Tuning a nanobody against a Bacteroidales tetratricopeptide repeat protein

The starting design is a nanobody that lays its three binding loops across a helical face of a tetratricopeptide repeat protein from Bacteroidales. All structures and outcomes here are computed, and no experiment supports any statement about binding.

Target sequence, possibly one domain of the protein: MTLPTEITHLIDKNEIEEAIVAITRLIENSHDNACLFFERGRLFWRLERRRDAISDYARAAELDPSSPAAEALEQAMTIMQFYDKSRYNP

Starting nanobody, numbered sequentially rather than by an antibody scheme: QVQLVEYGGGSVQAGGYLRLSCVASGSTISNYGPGWYRQAPGKERELVASIYPGDVTRYADSVKGRFTISRDNAKNTVYLQMNSLKPEDTAVYYCAATRYSRGRQDYWGQGTQVTVSS

Backbone model:
């Protein structure tokens, strides 16, 4: 599944927060779409909102075990554990 | 590689509470994004709650506001506090951990029975 053109346009213009708002509205209308959670998670990660990204990646992996969000989640968890162990928890 | 053991199951009346513990050995539980699953007779196993680094928690809609997942990394233990129990919460509860690298691998405990009577 690909994102709607208006959302990919926002991402191309580096309007990431606006893209997140737009994806959130799509999620409100399709609560079980793993692709939307994965894509929003990627945008959260790009903004260094690591906890929000993990929550979205986890949801995407719950909805679709074959989603690329599963690998993304593991990578995010590894990075977050480093912050936890070093006591730098942003 | 990780071994999981559940504790704390039992029988309670509706409206009651239980606290489940999952003690891990062989590896650090937080490396795996651990969670609790349950399976009632004749039903498929379903996710109840999961906890990820940074204390990111996720809950099934059916338990939100009643169940709380938590962890104690020093004890390599994950907990599930179950409040306001209902008969439909009756199930075998499993602690699980998932390793995503090298393909998805799920590690499961033996399960602990929770029975909620009317």
């Amino acid at each position: 599944m690909t994102l709607p053109t208006e959302i990919t346009h926002l991402i191309d213009k580096n309007e990431i927060e606006e893209a997140i708002v737009a994806i959130t509205r799509l999620i409100e209308n399709s609560h079980d779409n793993a692709c939307l959670f994965f894509e929003r998670g990627r945008l959260f990660w790009r903004l260094e909102r690591r906890r929000d990204a993990i929550s979205d990646y986890a949801r995407a992996a719950e909805l679709d075990p074959s989603s690329p969000a599963a690998e993304a989640l593991e990578q995010a968890m590894t990075i977050m554990q480093f912050y936890d162990k070093s006591r730098y928890n942003p | 590689q990780v071994q999981l053991v559940e504790y704390g199951g039992g029988s309670v009346q509706a409206g009651g509470y239980l606290r489940l513990s999952c003690v891990a050995s062989g590896s650090t539980i937080s490396n795996y994004g651990p969670g609790w699953y349950r399976q009632a007779p004749g039903k498929e196993r379903e996710l109840v709650a999961s906890i990820y680094p940074g204390d990111v928690t996720r809950y099934a809609d059916s338990v939100k506001g009643r169940f709380t997942i938590s962890r104690d990394n020093a004890k390599n233990t994950v907990y599930l506090q179950m409040n306001s129990l209902k008969p439909e919460d009756t199930a075998v509860y499993y602690c699980a951990a998932t390793r995503y690298s090298r393909g998805r691998q799920d590690y499961w405990g033996q399960g602990t029975q929770v029975t909620v009577s009317s």

In CDR1, Ser30 and Asn31 hydrogen-bond to target Gln81. In CDR2, Tyr52, Pro53 and Val56 cover a largely hydrophobic patch that includes target Ile54, Ala58, Leu73, Met77 and Met80. In CDR3, Tyr100 and Ser101 meet the target around its Glu74. Salt bridges join binder Arg58 to target Glu62 and framework Arg71 to target Asp84.

Binder Arg58 lies against target Ala58, Arg59 and Glu62, while Ser101 hydrogen-bonds to target Glu74. What happens with R58S and S101K together?

Result: The calculation disfavors the variant, so the starting design remains the reference, the best design so far. No reliable pose emerges. Losing the salt bridge may matter, but the two edits cannot be separated.

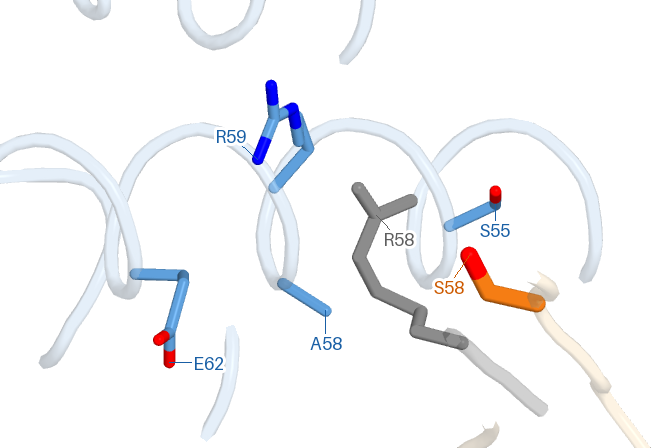
R58S beside target Ser55, Ala58, Arg59 and Glu62, with the old side chain gray, the new one orange and target residues blue. Here and below, any dashes link polar atoms that lie close in one sampled model; the text follows the consensus of the predictions, so the two can differ.

Binder Ser101 bonds to target Glu74 through both backbone and side chain. How does S101Y fare alone?

Result: It is disfavored, and the nanobody's placement becomes uncertain. A bulky ring probably cannot reproduce the close hydrogen bond of serine's small hydroxyl.

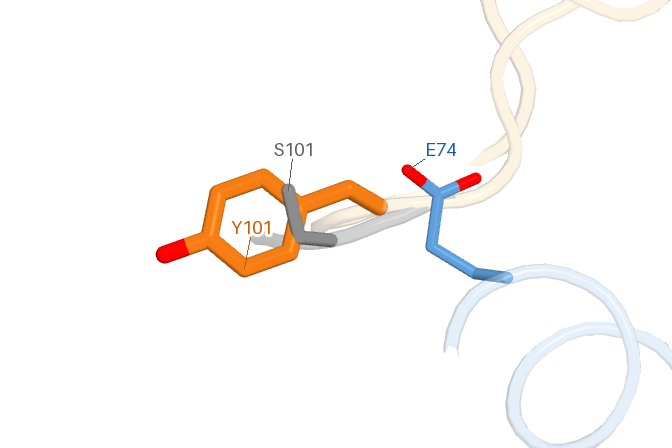
S101Y with target Glu74.

Binder Ser30 has a backbone hydrogen bond to target Gln81, and Tyr100 rests on target Ala70, Leu73 and Glu74. What comes of enlarging both with S30L and Y100W?

Result: The pair is disfavored by the calculation and yields no dependable pose. Either larger side chain could crowd the interface.

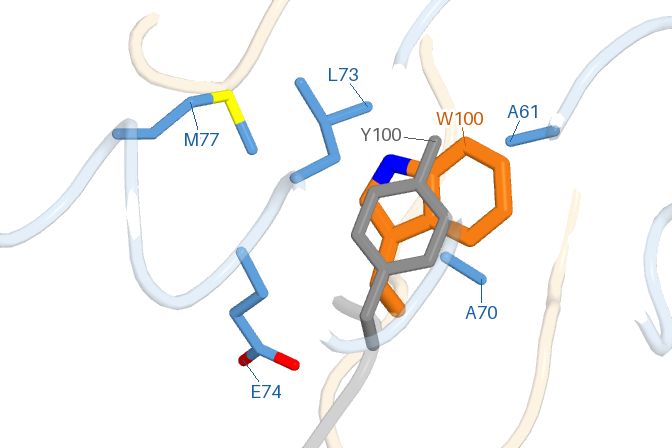
Y100W among target Ala61, Ala70, Leu73, Glu74 and Met77.

Binder Pro34, in CDR1, has no lasting contact with the target. What does P34L do?

Result: The calculation is essentially indifferent, and the edit is not kept. Leucine also stays off the target, while binder Pro53 loses its packing against target Met80, and binder Arg58 against target Glu62.

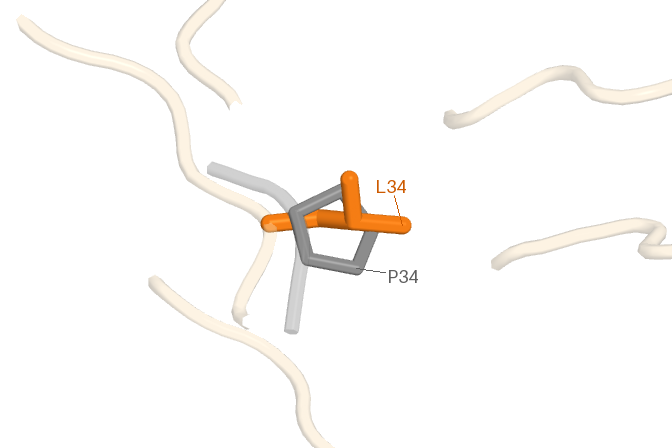
P34L, with no target residue near enough to draw.

Binder Asn31 hydrogen-bonds to target Gln81. How does the similarly sized N31L compare?

Result: It is strongly disfavored, with no trustworthy pose. Leucine's side chain cannot form hydrogen bonds, which suggests that the polar amide matters here.

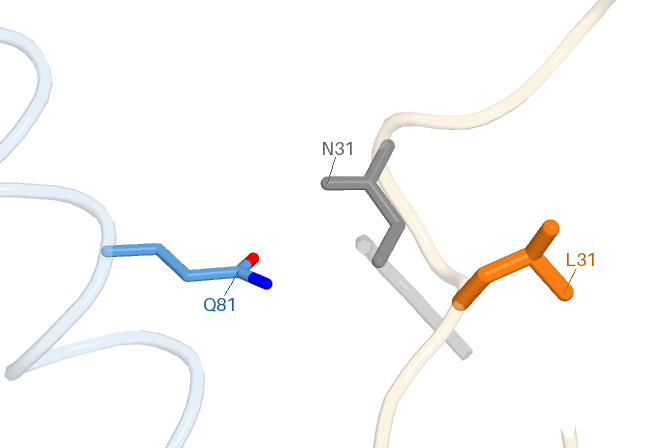
N31L with target Gln81.

Binder Asp55, in CDR2, only grazes target Arg51. What follows from D55G?

Result: The calculation disfavors it and cannot settle on a pose. Aspartate may offer useful attraction to the arginine, or glycine may loosen the loop.

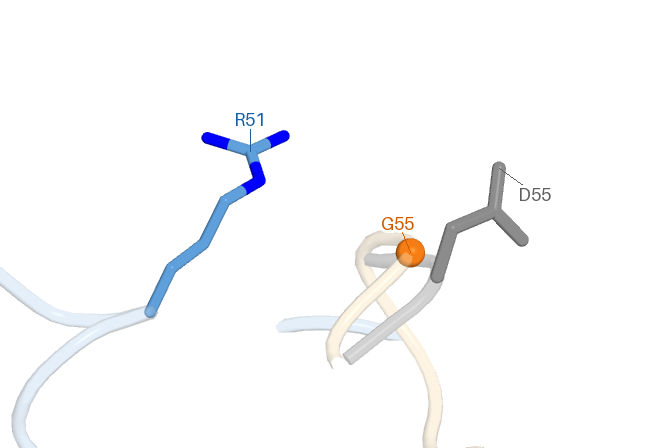
D55G with target Arg51.

Binder Arg58 pairs with target Glu62, and Tyr100 touches target Ala70, Leu73 and Glu74. What about R58P with Y100F?

Result: This variant is heavily disfavored, and its contacts cannot be read reliably. Proline removes a charge and may distort the backbone, though the missing tyrosine hydroxyl could also contribute.

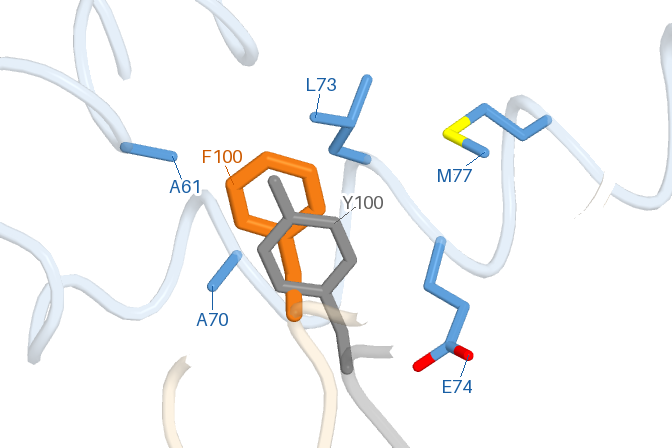
Y100F among target Ala61, Ala70, Leu73, Glu74 and Met77.

Binder Ser30 reaches target Gln81 through its backbone. What does the extra methyl group of S30T bring?

Result: The variant comes out about level and is not kept. Threonine retains the backbone bond and adds another hydrogen bond to target Gln81. Binder Arg58 loses packing against target Ala58 and Glu62, perhaps offsetting that gain.

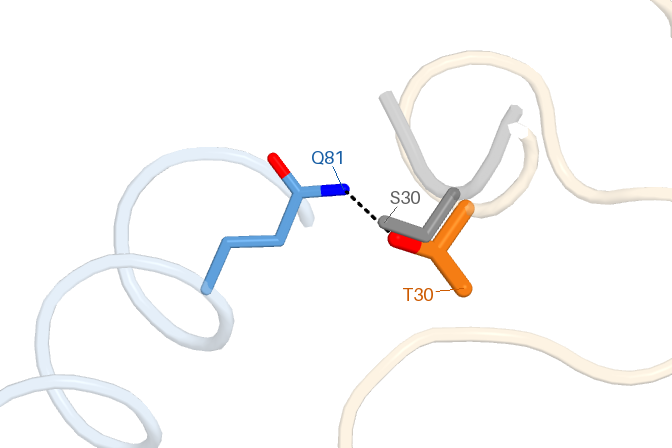
S30T with target Gln81.

Binder Gln105, in CDR3, makes no steady target contact. How does Q105K fare?

Result: The calculation favors it, and it becomes the reference. Lysine makes no steady contact either, and binder Arg58 loses its packing against target Glu62, so the contacts do not explain the gain. Added positive charge may suit the glutamates on this face.

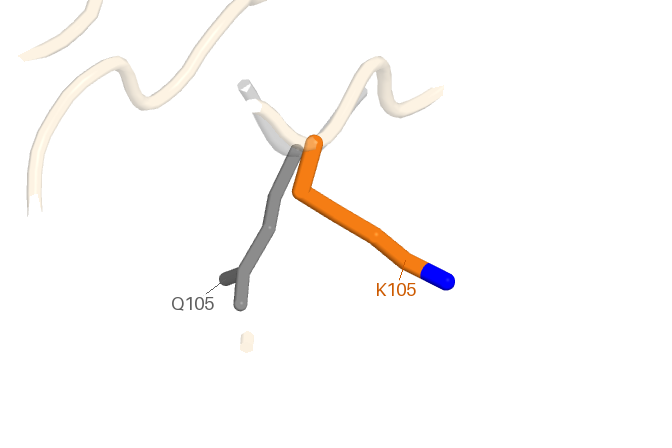
Q105K, with no target residue near enough to draw.

The backbone of binder Gly54, in CDR2, hydrogen-bonds to target Arg51. What happens with G54D?

Result: It is strongly disfavored and leaves no convincing pose. Although aspartate could attract the arginine, this turn may lack room for a side chain or need glycine's backbone freedom.

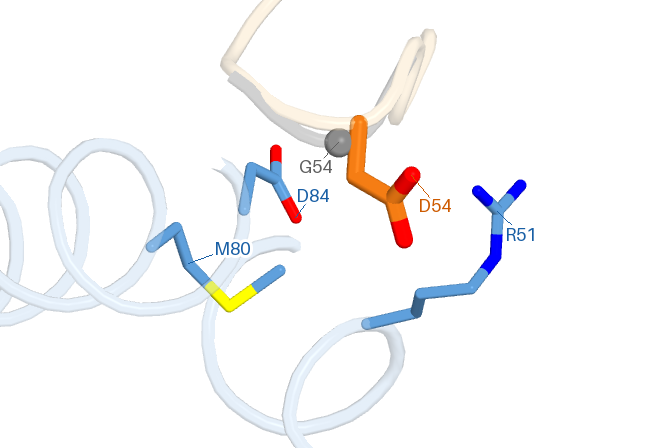
G54D near target Arg51, Met80 and Asp84.

Binder Thr98, in CDR3, does not consistently touch the target. What does T98I change?

Result: It is neither favored nor disfavored to any clear degree, and the reference stands. Isoleucine stays off the target, but binder Tyr100 gains contact with target Ala61 and loses its packing and backbone bond to target Glu74.

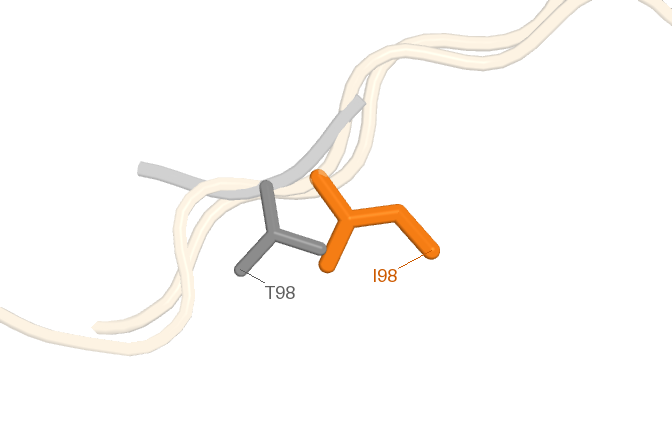
T98I, with no target residue near enough to draw.

Binder Pro34 lacks a steady target partner, while Gly54 bonds to target Arg51. How do P34L and G54F fare together?

Result: The calculation strongly disfavors them and finds no reliable placement. Since P34L was neutral earlier, suspicion falls on G54F, consistent with a position that suits neither an acidic nor an aromatic side chain.

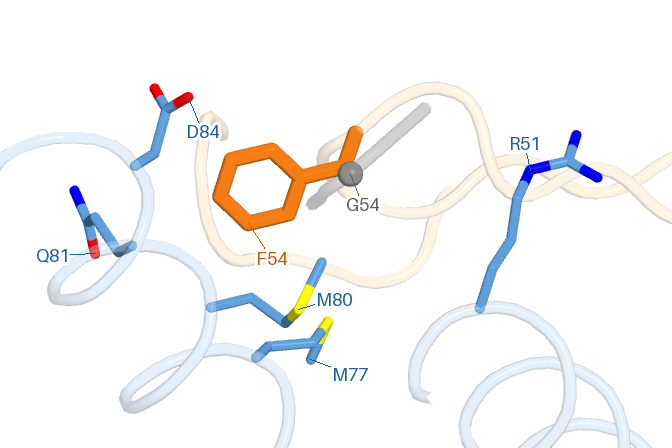
G54F near target Arg51, Met77, Met80, Gln81 and Asp84.

Neither binder Pro34 nor Thr98 holds a target contact. What happens when P34L and T98I are combined?

Result: The combination is favored, and both edits join Q105K in the reference. Neither new residue steadily touches the target. Binder Tyr100 shifts from target Leu73 and Glu74 toward Ala61, Glu62 and Pro65. Each edit was neutral when tried singly, so together they may reshape the support beneath CDR3.

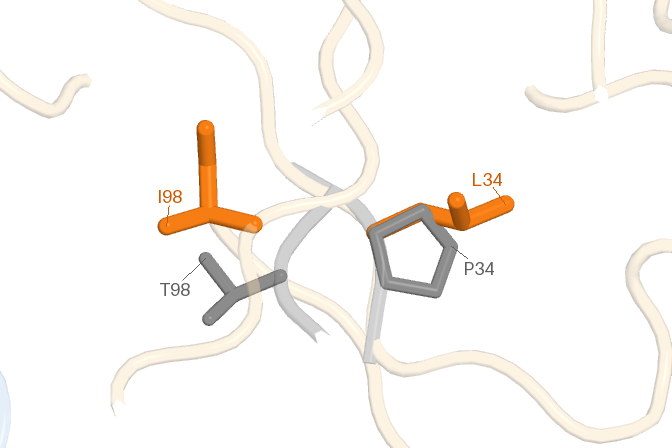
P34L and T98I, with no target residue near enough to draw.

Binder Tyr100 now lies against target Ala61, Glu62, Pro65 and Ala70. What does Y100L do?

Result: It is sharply disfavored. Leucine contacts only target Leu73, and binder Arg104 loses a salt bridge to target Glu74, although binder Arg58 regains packing against target Glu62. The broad ring probably spans a surface that leucine cannot.

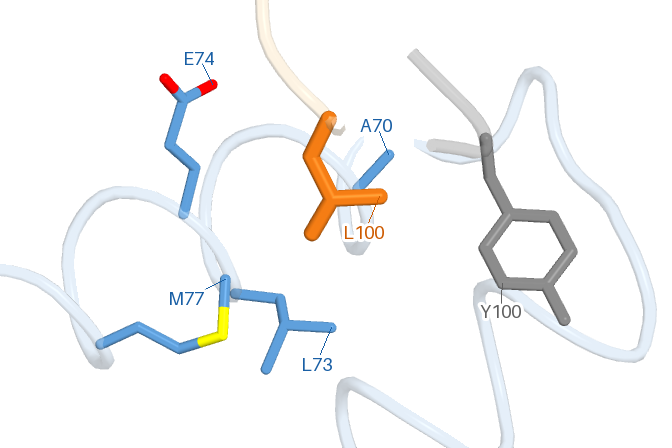
Y100L with target Ala70, Leu73, Glu74 and Met77, the old binder laid onto the new pose.

Binder Tyr52 covers target Ile54, Ala58, Leu73 and Met77, and Arg58 still pairs with target Glu62. What comes of Y52G with R58Q?

Result: The calculation heavily disfavors the pair, and the pose is unresolved. Stripping the ring from the hydrophobic patch is a plausible cause, but this variant does not isolate it.

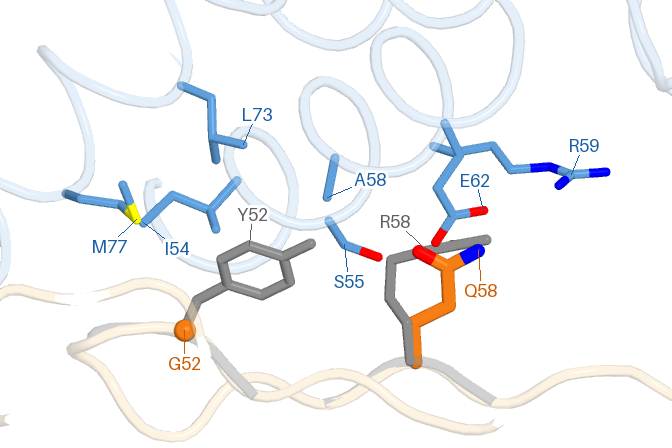
R58Q and Y52G laid onto the earlier design's pose, with target Ile54, Ser55, Ala58, Arg59, Glu62, Leu73 and Met77.

Binder Asp106, in CDR3, has no persistent target contact. How does D106T compare?

Result: It is strongly favored and is carried into the reference. Threonine also stays off the target. Binder Arg58 trades its salt bridge for hydrogen bonds to the side chain and backbone of target Ser55, while binder Tyr100 leaves target Glu62 and Pro65 and regains Leu73. Removing a negative charge may ease repulsion from the target's glutamates or let CDR3 settle differently.

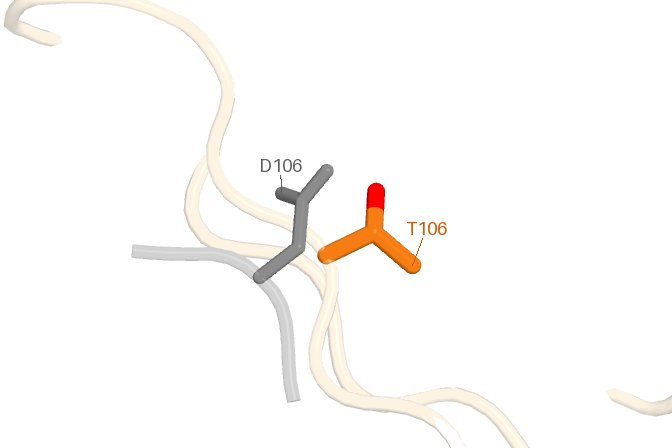
D106T, with no target residue near enough to draw.

Binder Tyr32 brushes target Met77, while Arg104 now bonds to the backbone of target Ala61 and forms a salt bridge with Glu62. What about Y32N with R104L?

Result: The variant is disfavored by a wide margin. Binder Asn32 still brushes target Met77, and Leu104 meets target Pro65 in place of both polar links. Binder Arg58 returns to target Glu62 and loses its bond to the Ser55 backbone, and binder Tyr100 loses a backbone bond to target Glu74. Losing the arginine looks the likelier cause, though Y32N may contribute.

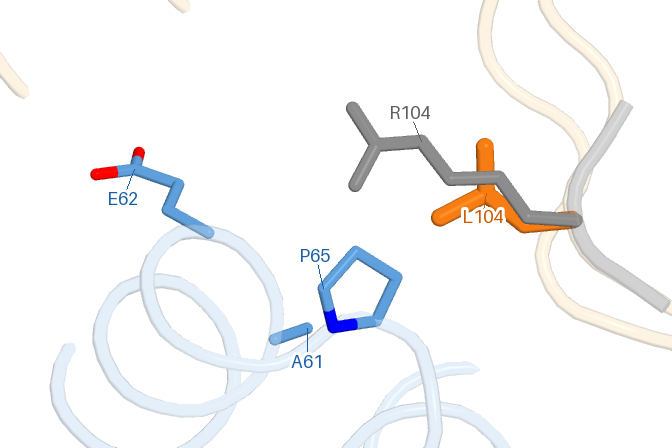
R104L with target Ala61, Glu62 and Pro65.

Binder Arg58 bonds to target Ser55 and lies against the like-charged Arg59, while binder Arg99 skims target Glu74. What follows from R58Q with R99N?

Result: The calculation strongly disfavors them. Glutamine keeps the bonds to target Ser55 but loses contact with Arg59. Binder Asn99 has no steady partner, and Tyr100 loses its backbone bond to target Glu74. Giving up two positive charges may be the cost, but neither edit can be blamed alone.

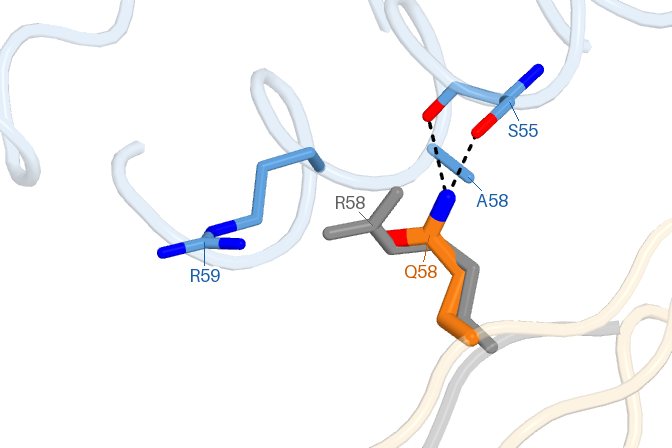
R58Q with target Ser55, Ala58 and Arg59.

Binder Pro53 nestles against target Met77, Met80 and Gln81. What happens with P53K?

Result: It is strongly disfavored, with no dependable pose. A long, charged side chain probably suits the methionines poorly, and the loop may miss proline's rigidity.

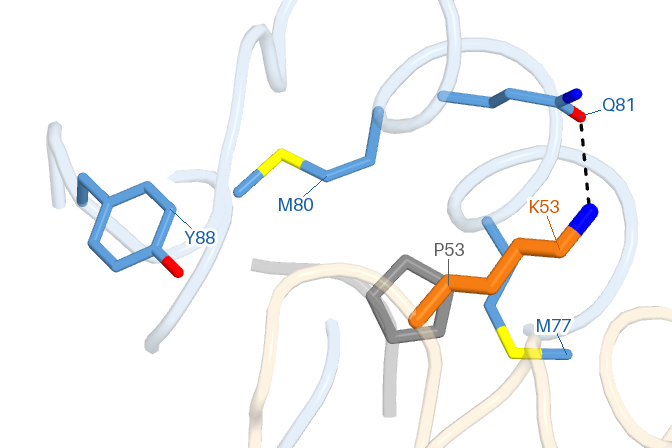
P53K near target Met77, Met80, Gln81 and Tyr88.

The best design overall carries P34L, T98I, Q105K and D106T. The calculation favors it greatly over the start and predicts its interface with confidence.

Final sequence: QVQLVEYGGGSVQAGGYLRLSCVASGSTISNYGLGWYRQAPGKERELVASIYPGDVTRYADSVKGRFTISRDNAKNTVYLQMNSLKPEDTAVYYCAAIRYSRGRKTYWGQGTQVTVSS

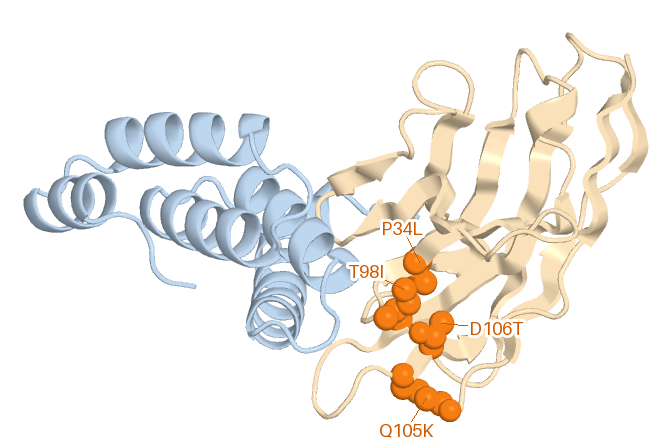
The final complex, with the target pale blue, the binder pale orange and the side chains changed by P34L, T98I, Q105K and D106T as orange spheres.

Against this target, the predictions favor a hydrophobic center with polar edges. Binder Tyr52, Pro53, Val56 and Tyr100 supply aromatic rings and compact nonpolar side chains for the surface around target Ile54, Leu73, Met77 and Met80. At the edges, the preferred binder has serine or threonine at 30 and asparagine at 31 for target Gln81, Gly54 and Asp55 for target Arg51, and a small Ser101 by target Glu74. Binder Arg58 bonds to target Ser55, while Arg104 meets target Glu62 alongside framework Tyr37 and Leu47.

The predicted gains come from positions with no steady target contact: hydrophobic residues at binder 34 and 98 together, and a more positive net charge at 105 and 106. The predictions argue against adding a side chain at binder 54, placing leucine at 31 or 100, lysine at 53, glycine at 55 or bulk at 101. Variants that remove binder Tyr52, Arg58, Arg99 or Arg104 are also disfavored, though each of those losses is tested only alongside another edit.